Interviewer: The target is a histidine kinase from an Ardenticatenales bacterium, possibly just one domain of it.

Target sequence: MTEPHRATILVVEDNADNMFVVIELISRMPSVHFVDGYVTGRELFRMIESRPTLIPELILLDIQIPGEDGYMVLKRIRLEPRLAQTRVVALTANVMPQDIEKARLAGFDGFIGKPISFHRFPEQIDRILQGESVWESR

Starting nanobody, numbered sequentially along its chain: DVQLVESGGGVVQPGGSLRLSCVASGYTFSDVVMGWYRQAPGKEREKVAHIFGVDYTSYADSAKGRFTISRDESKNTVYLQMNSLRPEDTAAYYCRAYLLSTEEEYWGQGTLVTVSS

This is the structural model for those sequences.
Amino acid sequence: MTEPHRATILVVEDNADNMFVVIELISRMPSVHFVDGYVTGRELFRMIESRPTLIPELILLDIQIPGEDGYMVLKRIRLEPRLAQTRVVALTANVMPQDIEKARLAGFDGFIGKPISFHRFPEQIDRILQGESVWESR
Amino acid sequence: DVQLVESGGGVVQPGGSLRLSCVASGYTFSDVVMGWYRQAPGKEREKVAHIFGVDYTSYADSAKGRFTISRDESKNTVYLQMNSLRPEDTAAYYCRAYLLSTEEEYWGQGTLVTVSS
Repeated sequence: MTEPHRATILVVEDNADNMFVVIELISRMPSVHFVDGYVTGRELFRMIESRPTLIPELILLDIQIPGEDGYMVLKRIRLEPRLAQTRVVALTANVMPQDIEKARLAGFDGFIGKPISFHRFPEQIDRILQGESVWESR
Repeated sequence: DVQLVESGGGVVQPGGSLRLSCVASGYTFSDVVMGWYRQAPGKEREKVAHIFGVDYTSYADSAKGRFTISRDESKNTVYLQMNSLRPEDTAAYYCRAYLLSTEEEYWGQGTLVTVSS
């Protein structure tokens, strides 16, 4: 029997209060071993480069970070062989149907709208970790 | 509009305790991050503690083990219990509310804490 695997989750979010909420909700989940946050995709990649053995199961990516194209961050994640099995889920305030469709066409593995729900967010993350495709505007 | 009124500041000797209160008026709402910040003379304003929900809390390193943030939803009040106070804790302490849904922030007027013999 393999031991239960607990996930490593990385979060890209520039707002300190949103980051605080997301990290705290995730850190209390029994299915999560490690969670950490980065203000930009650039900081995420610095961390990934500095820790060559770190392979996250999930990256939550806010595609609306000022000064940074979240779709280019996704493309760069996809170019990293170490992250080939990493799921990348959009976490964004833009939840119009065209925004969701753009994220799907760009190759995100899922979509969660902001503001996140205290009640539903941990359940949404667990479903993602179990392999479910989660595409919810909240 | 959210309005925040701090109280409980004062002068206390080193090693003493104070309890700050922040009463919200006009609104009661969920999905808000409440926090305490402080600003000493000649220094930048810094986070002391955050809270959301019942017990999701985060503390600055300088506050860990000495300060406790809590809230009483029935009174629309957030508290900062400050123990083992030191002269370097002397500052104006501010209550802050951050509404996740609108990304709006609100500040109180501040309450002065002086730790001196």

Designer: The structures and binding effects are model predictions, so experiments might show something different.

Interviewer: What do H50N and F52A, in the binder's CDR2 loop, do?

Designer: Together they are predicted to strengthen binding, and they enter the baseline, the best design so far. Asn50 rests against the target's Phe20, as histidine did. Ala52 keeps target Phe20 and Phe118 but gives up Val21. Meanwhile, binder Leu100 trades target Val21 for Phe118, and binder Asp31 gains a salt bridge to target Arg138. Removing the bulky ring may let the loops settle differently, though neither mutation can be credited alone.

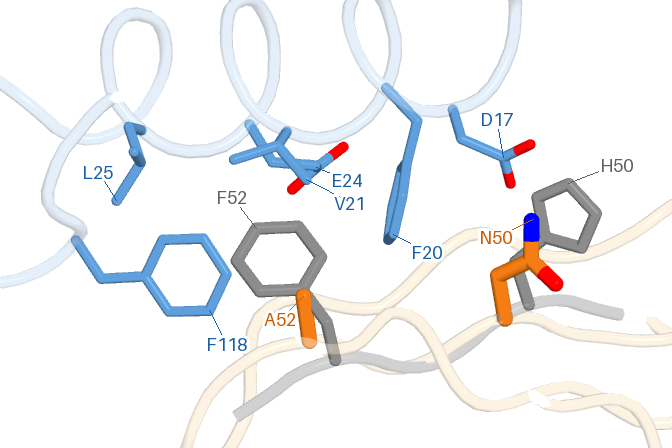
Binder mutations H50N and F52A near target Phe20, Val21 and Phe118, with old side chains gray, new ones orange and target residues blue. Only one of the repeated predictions is pictured each time, with dashes for its possible hydrogen bonds; the discussion ignores those that don't recur across predictions.

Interviewer: How about D31F in CDR1 with Y56K in CDR2?

Designer: They are expected to reduce affinity sharply, so the baseline stands. Phe31 meets target Pro115 and Ser117 but forfeits the Arg138 salt bridge. Lys56 lies against target Glu24, Leu25 and Arg28, as tyrosine did, but brings a positive charge close to that arginine. Either change in charge could be costly.

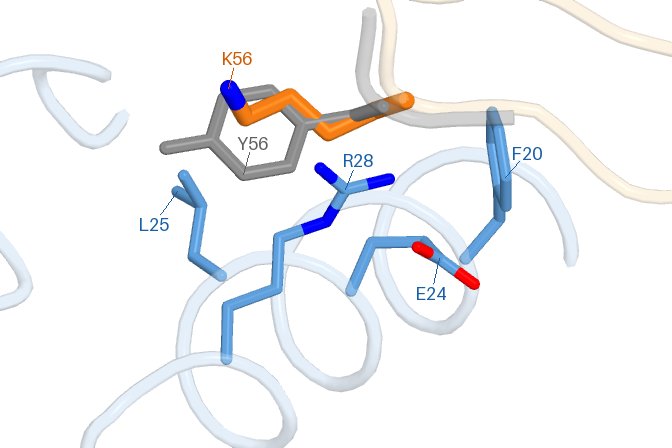
Binder mutation Y56K beside target Glu24, Leu25 and Arg28.

Interviewer: And T57S in CDR2 with L100I in CDR3?

Designer: That pair is predicted to weaken binding and is dropped. Position 57 only grazes the target either way. Leu100 contacts target Asp17, Asn18 and Phe118, whereas Ile100 keeps only Phe118 of those and, along with binder Ser101, picks up target Pro115. Isoleucine branches nearer the backbone, which may spoil the fit against the target's helix.

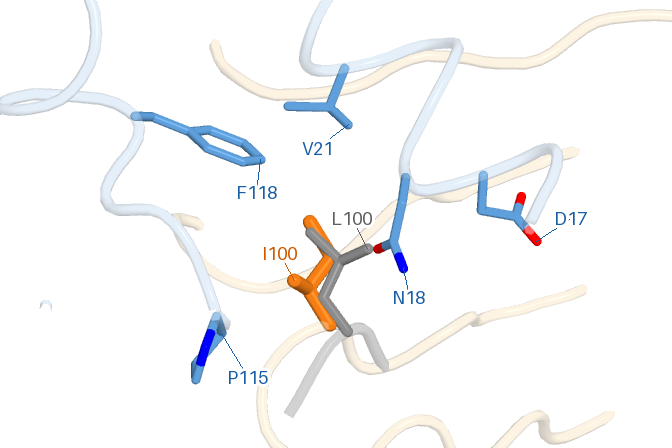
Binder mutation L100I among target Asp17, Asn18, Pro115 and Phe118.

Interviewer: What happens with I51K, G53R, T57E and S58M in CDR2?

Designer: Binding is predicted to weaken greatly, and none is kept. In the baseline, Ser58 sits against target Phe20, while the other three hardly reach the target. The variant cannot be placed reliably, so contacts offer no explanation. Three new charges near a hydrophobic surface are one possible cause.

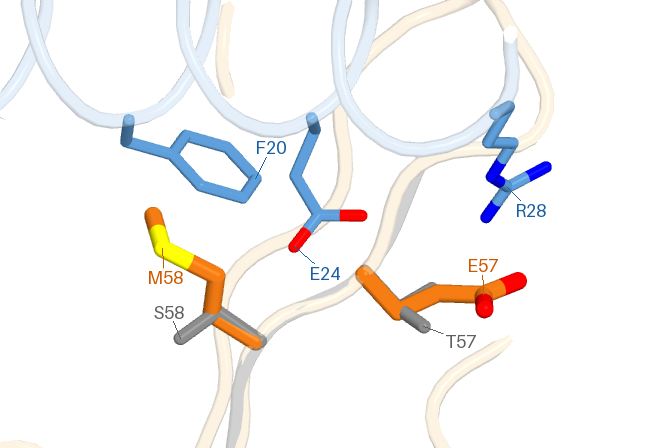
Binder mutations S58M and T57E, overlaid on the baseline's pose, near target Phe20, Glu24 and Arg28.

Interviewer: What about I51M and Y56M in the same loop?

Designer: They are expected to enhance affinity, and both join the baseline. Met51, like isoleucine, just brushes target Phe20. Met56 keeps target Glu24 and Leu25 and exchanges Arg28 for Phe118, so a flexible nonpolar chain may suit this patch better than tyrosine's ring. Binder Val33 also gains target Asp17, while binder Ala52 loses target Phe20. The two mutations' contributions cannot be separated.

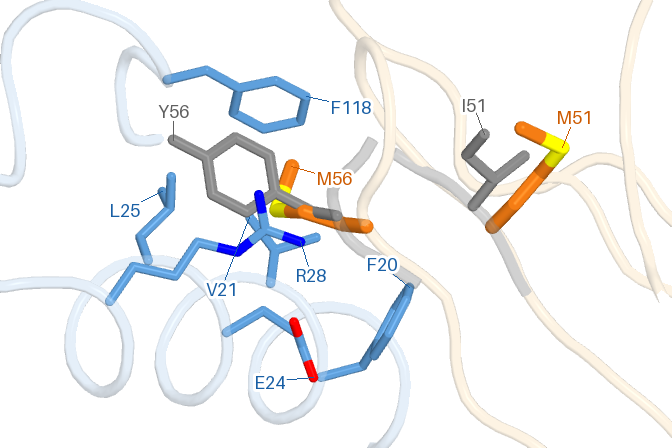
Binder mutations Y56M and I51M with target Phe20, Glu24, Leu25, Arg28 and Phe118.

Interviewer: How does the round with G53L, V54L, M56L and S58N, all in CDR2, go?

Designer: It is predicted to strengthen binding, and all four carry forward. Leu53 leans on target Phe118, which glycine scarcely reached. Where Val54 had no stable contact, Leu54 meets target Phe118 and His119 and makes a backbone hydrogen bond to Arg28. Leu56 retains methionine's partners and adds target Phe20, Val21 and Arg28. Asn58 stays on target Phe20, as serine did. Binder Asp55 loses its salt bridge to target Arg28, but the broader hydrophobic coverage plausibly outweighs that.

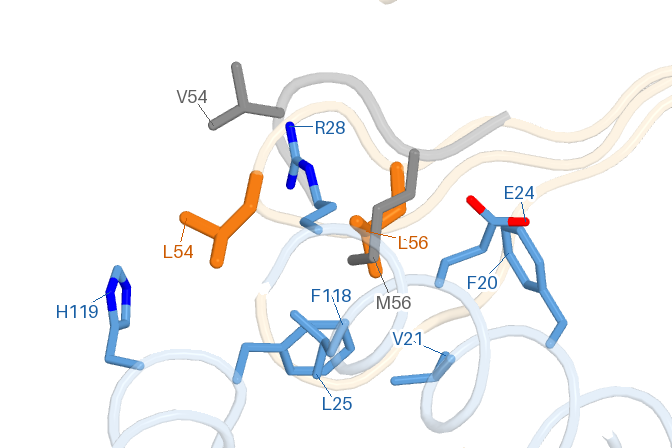
Binder mutations M56L and V54L with target Phe20, Val21, Leu25, Arg28, Phe118 and His119.

Interviewer: What comes of L54N in CDR2 and L100V in CDR3?

Designer: They are expected to reduce affinity substantially, so both leucines stay. Asn54 loses the hydrogen bond to target Arg28 and the His119 contact, and only skims Phe118. The shorter Val100 gives up leucine's packing, merely brushing target Asn18 and Pro115. Binder Asp31 loses its salt bridge too, and binder Val33 and Leu56 lose target Asp17 and Val21, respectively. The interface seems to loosen broadly.

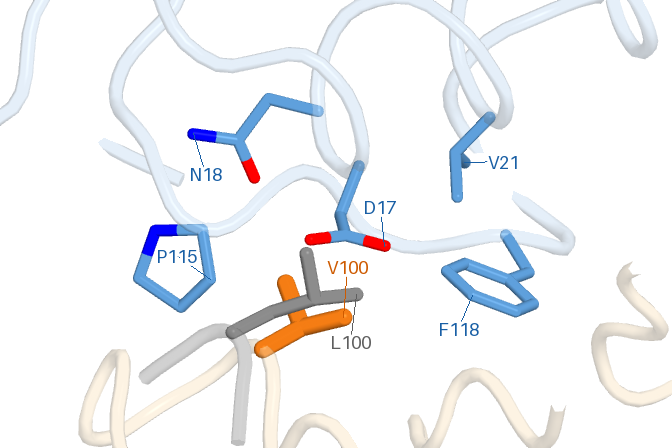
Binder mutation L100V near target Asp17, Asn18, Pro115 and Phe118.

Interviewer: And S30N with V33T, in CDR1?

Designer: Much weaker binding is predicted, leaving the baseline unchanged. Position 30 loses a faint touch on target Phe118. Thr33 keeps target Phe20 and hydrogen-bonds to Asp17, where valine simply packed. Polar groups must shed water on binding, and the new bond may not repay that cost, though the contacts alone don't explain so large a drop.

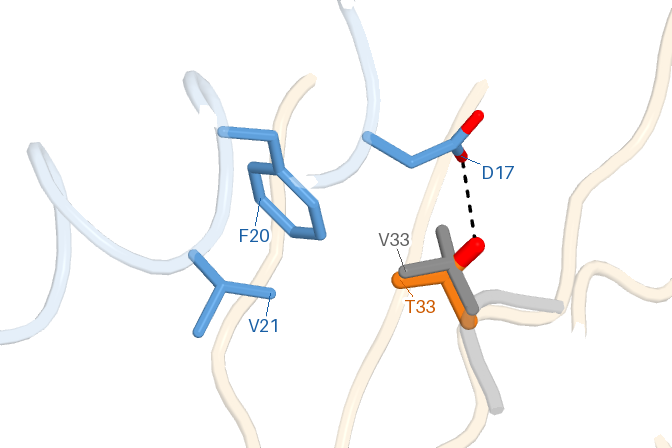
Binder mutation V33T beside target Asp17, Phe20 and Val21.

Interviewer: What about L54P, L56I and T57V in CDR2, plus S101G in CDR3?

Designer: The set is predicted to weaken binding markedly and is discarded. Pro54 holds none of leucine's contacts, and Ile56 loses target Val21, Leu25 and Phe118. Binder positions 57 and 101 remain marginal, while binder Leu100 leaves target Asp17 and Asn18. The salt bridge from binder Asp55 to target Arg28 returns, apparently without making up for the lost packing.

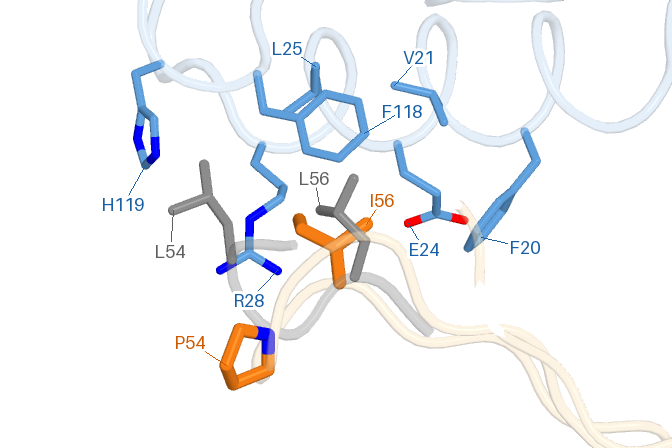
Binder mutations L56I and L54P with target Val21, Leu25, Arg28, Phe118 and His119.

Interviewer: How do V33N in CDR1 and T57M in CDR2 fare?

Designer: They are expected to reduce affinity greatly, and neither is retained. Like threonine, Asn33 keeps target Phe20 and swaps packing against Asp17 for a hydrogen bond. Met57 remains peripheral. Binder Leu54 loses target Arg28 and His119, and binder Leu56 loses target Phe118. Position 33 may prefer a nonpolar side chain, although both polar replacements come with another mutation.

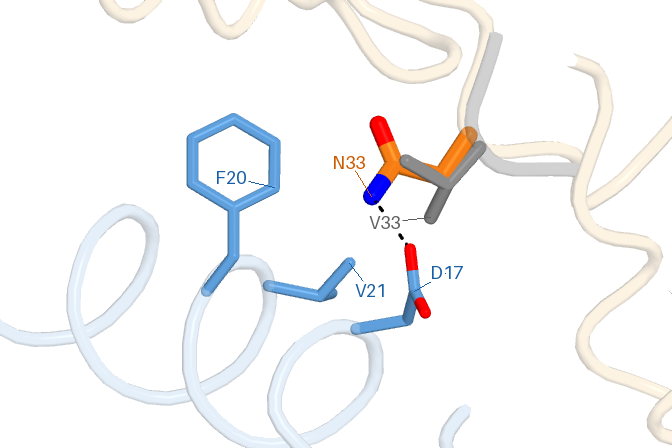
Binder mutation V33N beside target Asp17, Phe20 and Val21.

Interviewer: What do S30D in CDR1 and R96E in CDR3 do?

Designer: Binding is predicted to weaken severely, so the baseline holds. Ser30 hardly touches the target, but Arg96 forms a salt bridge with target Asp17. Glutamate would put a negative charge opposite that aspartate. Repulsion is only an inference, since the variant has no dependable modelled position.

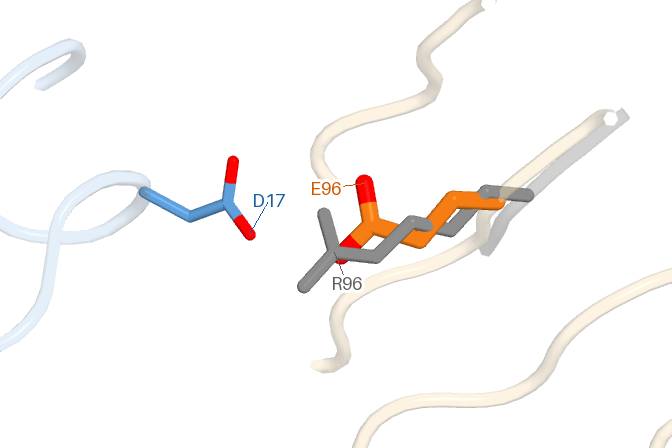
Binder mutation R96E near target Asp17.

Interviewer: And A52W with L54E, in CDR2?

Designer: A large reduction in affinity is expected, and both are set aside. Trp52 adds target Phe20, Val21 and Leu25 to alanine's Phe118 contact, but binder Leu56 loses that same valine and leucine, suggesting competition for space. Glu54 keeps none of leucine's contacts. Binder Asp55 regains its salt bridge and binder Leu100 reaches target Val21, while binder Asp31 loses its bridge. More contact at one position need not improve the whole interface.

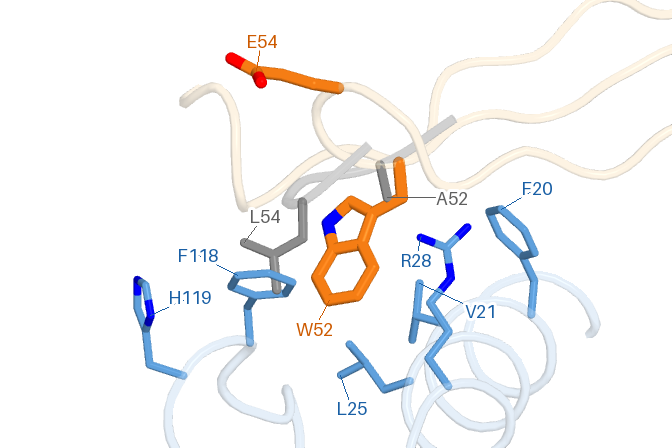
Binder mutations A52W and L54E with target Phe20, Val21, Leu25, Phe118 and His119.

Interviewer: What happens with D31N in CDR1 and L100P in CDR3?

Designer: They are predicted to weaken binding a great deal and are not adopted. No trustworthy arrangement of the complex emerges. Still, asparagine lacks the charge that pairs with target Arg138, and proline could bend CDR3 while removing leucine's reach to target Asp17, Asn18 and Phe118.

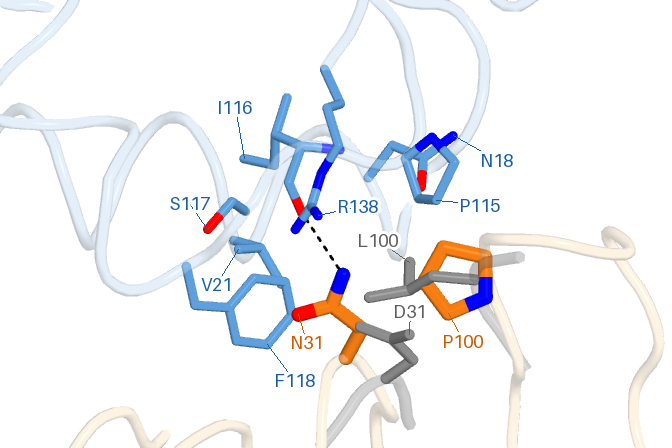
Binder mutations L100P and D31N with target Asn18, Pro115, Phe118 and Arg138.

Interviewer: How about L54G in CDR2 and Y98D in CDR3?

Designer: Expected affinity falls steeply, so the baseline remains. Tyr98 hydrogen-bonds to target Asn15 and lies against both it and Asp17. Aspartate would replace that ring with a negative charge near an acidic residue, while Gly54 removes the side chain covering target Phe118 and His119. Both explanations are tentative, because the variant's placement is uncertain.

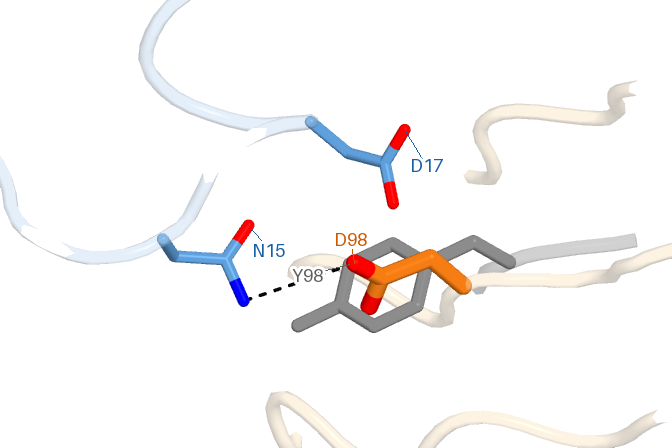
Binder mutation Y98D beside target Asn15 and Asp17.

Interviewer: What about L56Q and N58F in CDR2?

Designer: This pair is predicted to weaken binding considerably and is left out. Glutamine would put a polar amide where leucine covers target Phe20, Val21, Leu25 and Phe118. Phe58 might crowd target Phe20, which serine and asparagine both fit against. Without a reliable model of this complex, the cause stays open.

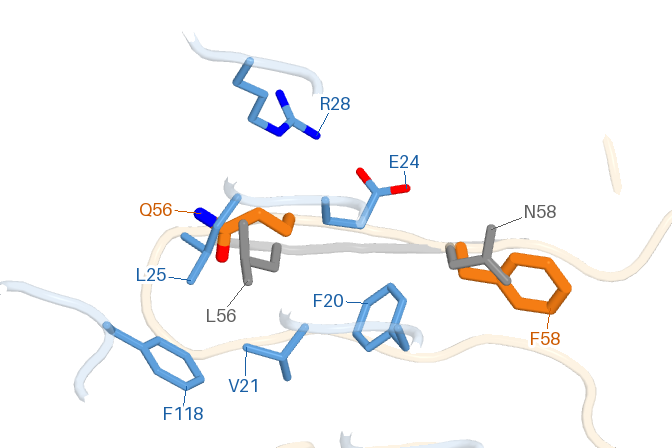
Binder mutations L56Q and N58F with target Phe20, Val21, Leu25 and Phe118.

Interviewer: Which design comes out best overall?

Designer: The baseline from round six, carrying H50N, I51M, F52A, G53L, V54L, Y56L and S58N. It is predicted to bind far more strongly than the starting nanobody, with a confidently modelled interface.

Its sequence: DVQLVESGGGVVQPGGSLRLSCVASGYTFSDVVMGWYRQAPGKEREKVANMALLDLTNYADSAKGRFTISRDESKNTVYLQMNSLRPEDTAAYYCRAYLLSTEEEYWGQGTLVTVSS

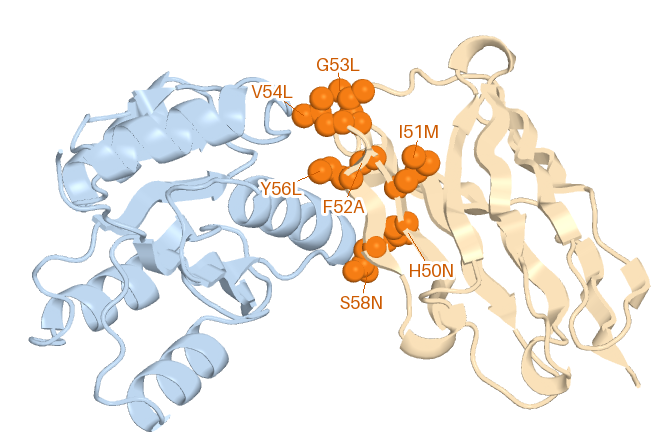
The whole final complex, with the target pale blue, the binder pale orange and side chains that differ from the start as orange spheres.

Interviewer: What does this target want from a binder?

Designer: The predictions favor nonpolar coverage of the target's helical Phe20, Val21 and Leu25 and its loop residue Phe118. Binder leucines at 53, 54, 56 and 100 supply much of it, alongside a small alanine at 52, valine at 33 and compact asparagines at 50 and 58. Around that patch, they favor complementary polar partners: binder Asp31 for target Arg138, binder Arg96 for target Asp17, and binder Tyr98 for target Asn15.

They disfavor like charges near target Asp17 or Arg28, polar side chains at binder positions 33, 54 and 56, and large rings at 52. Even valine or isoleucine appears a poor substitute for leucine at 100. Since the mutations all come in groups, each preference for a single position remains an inference.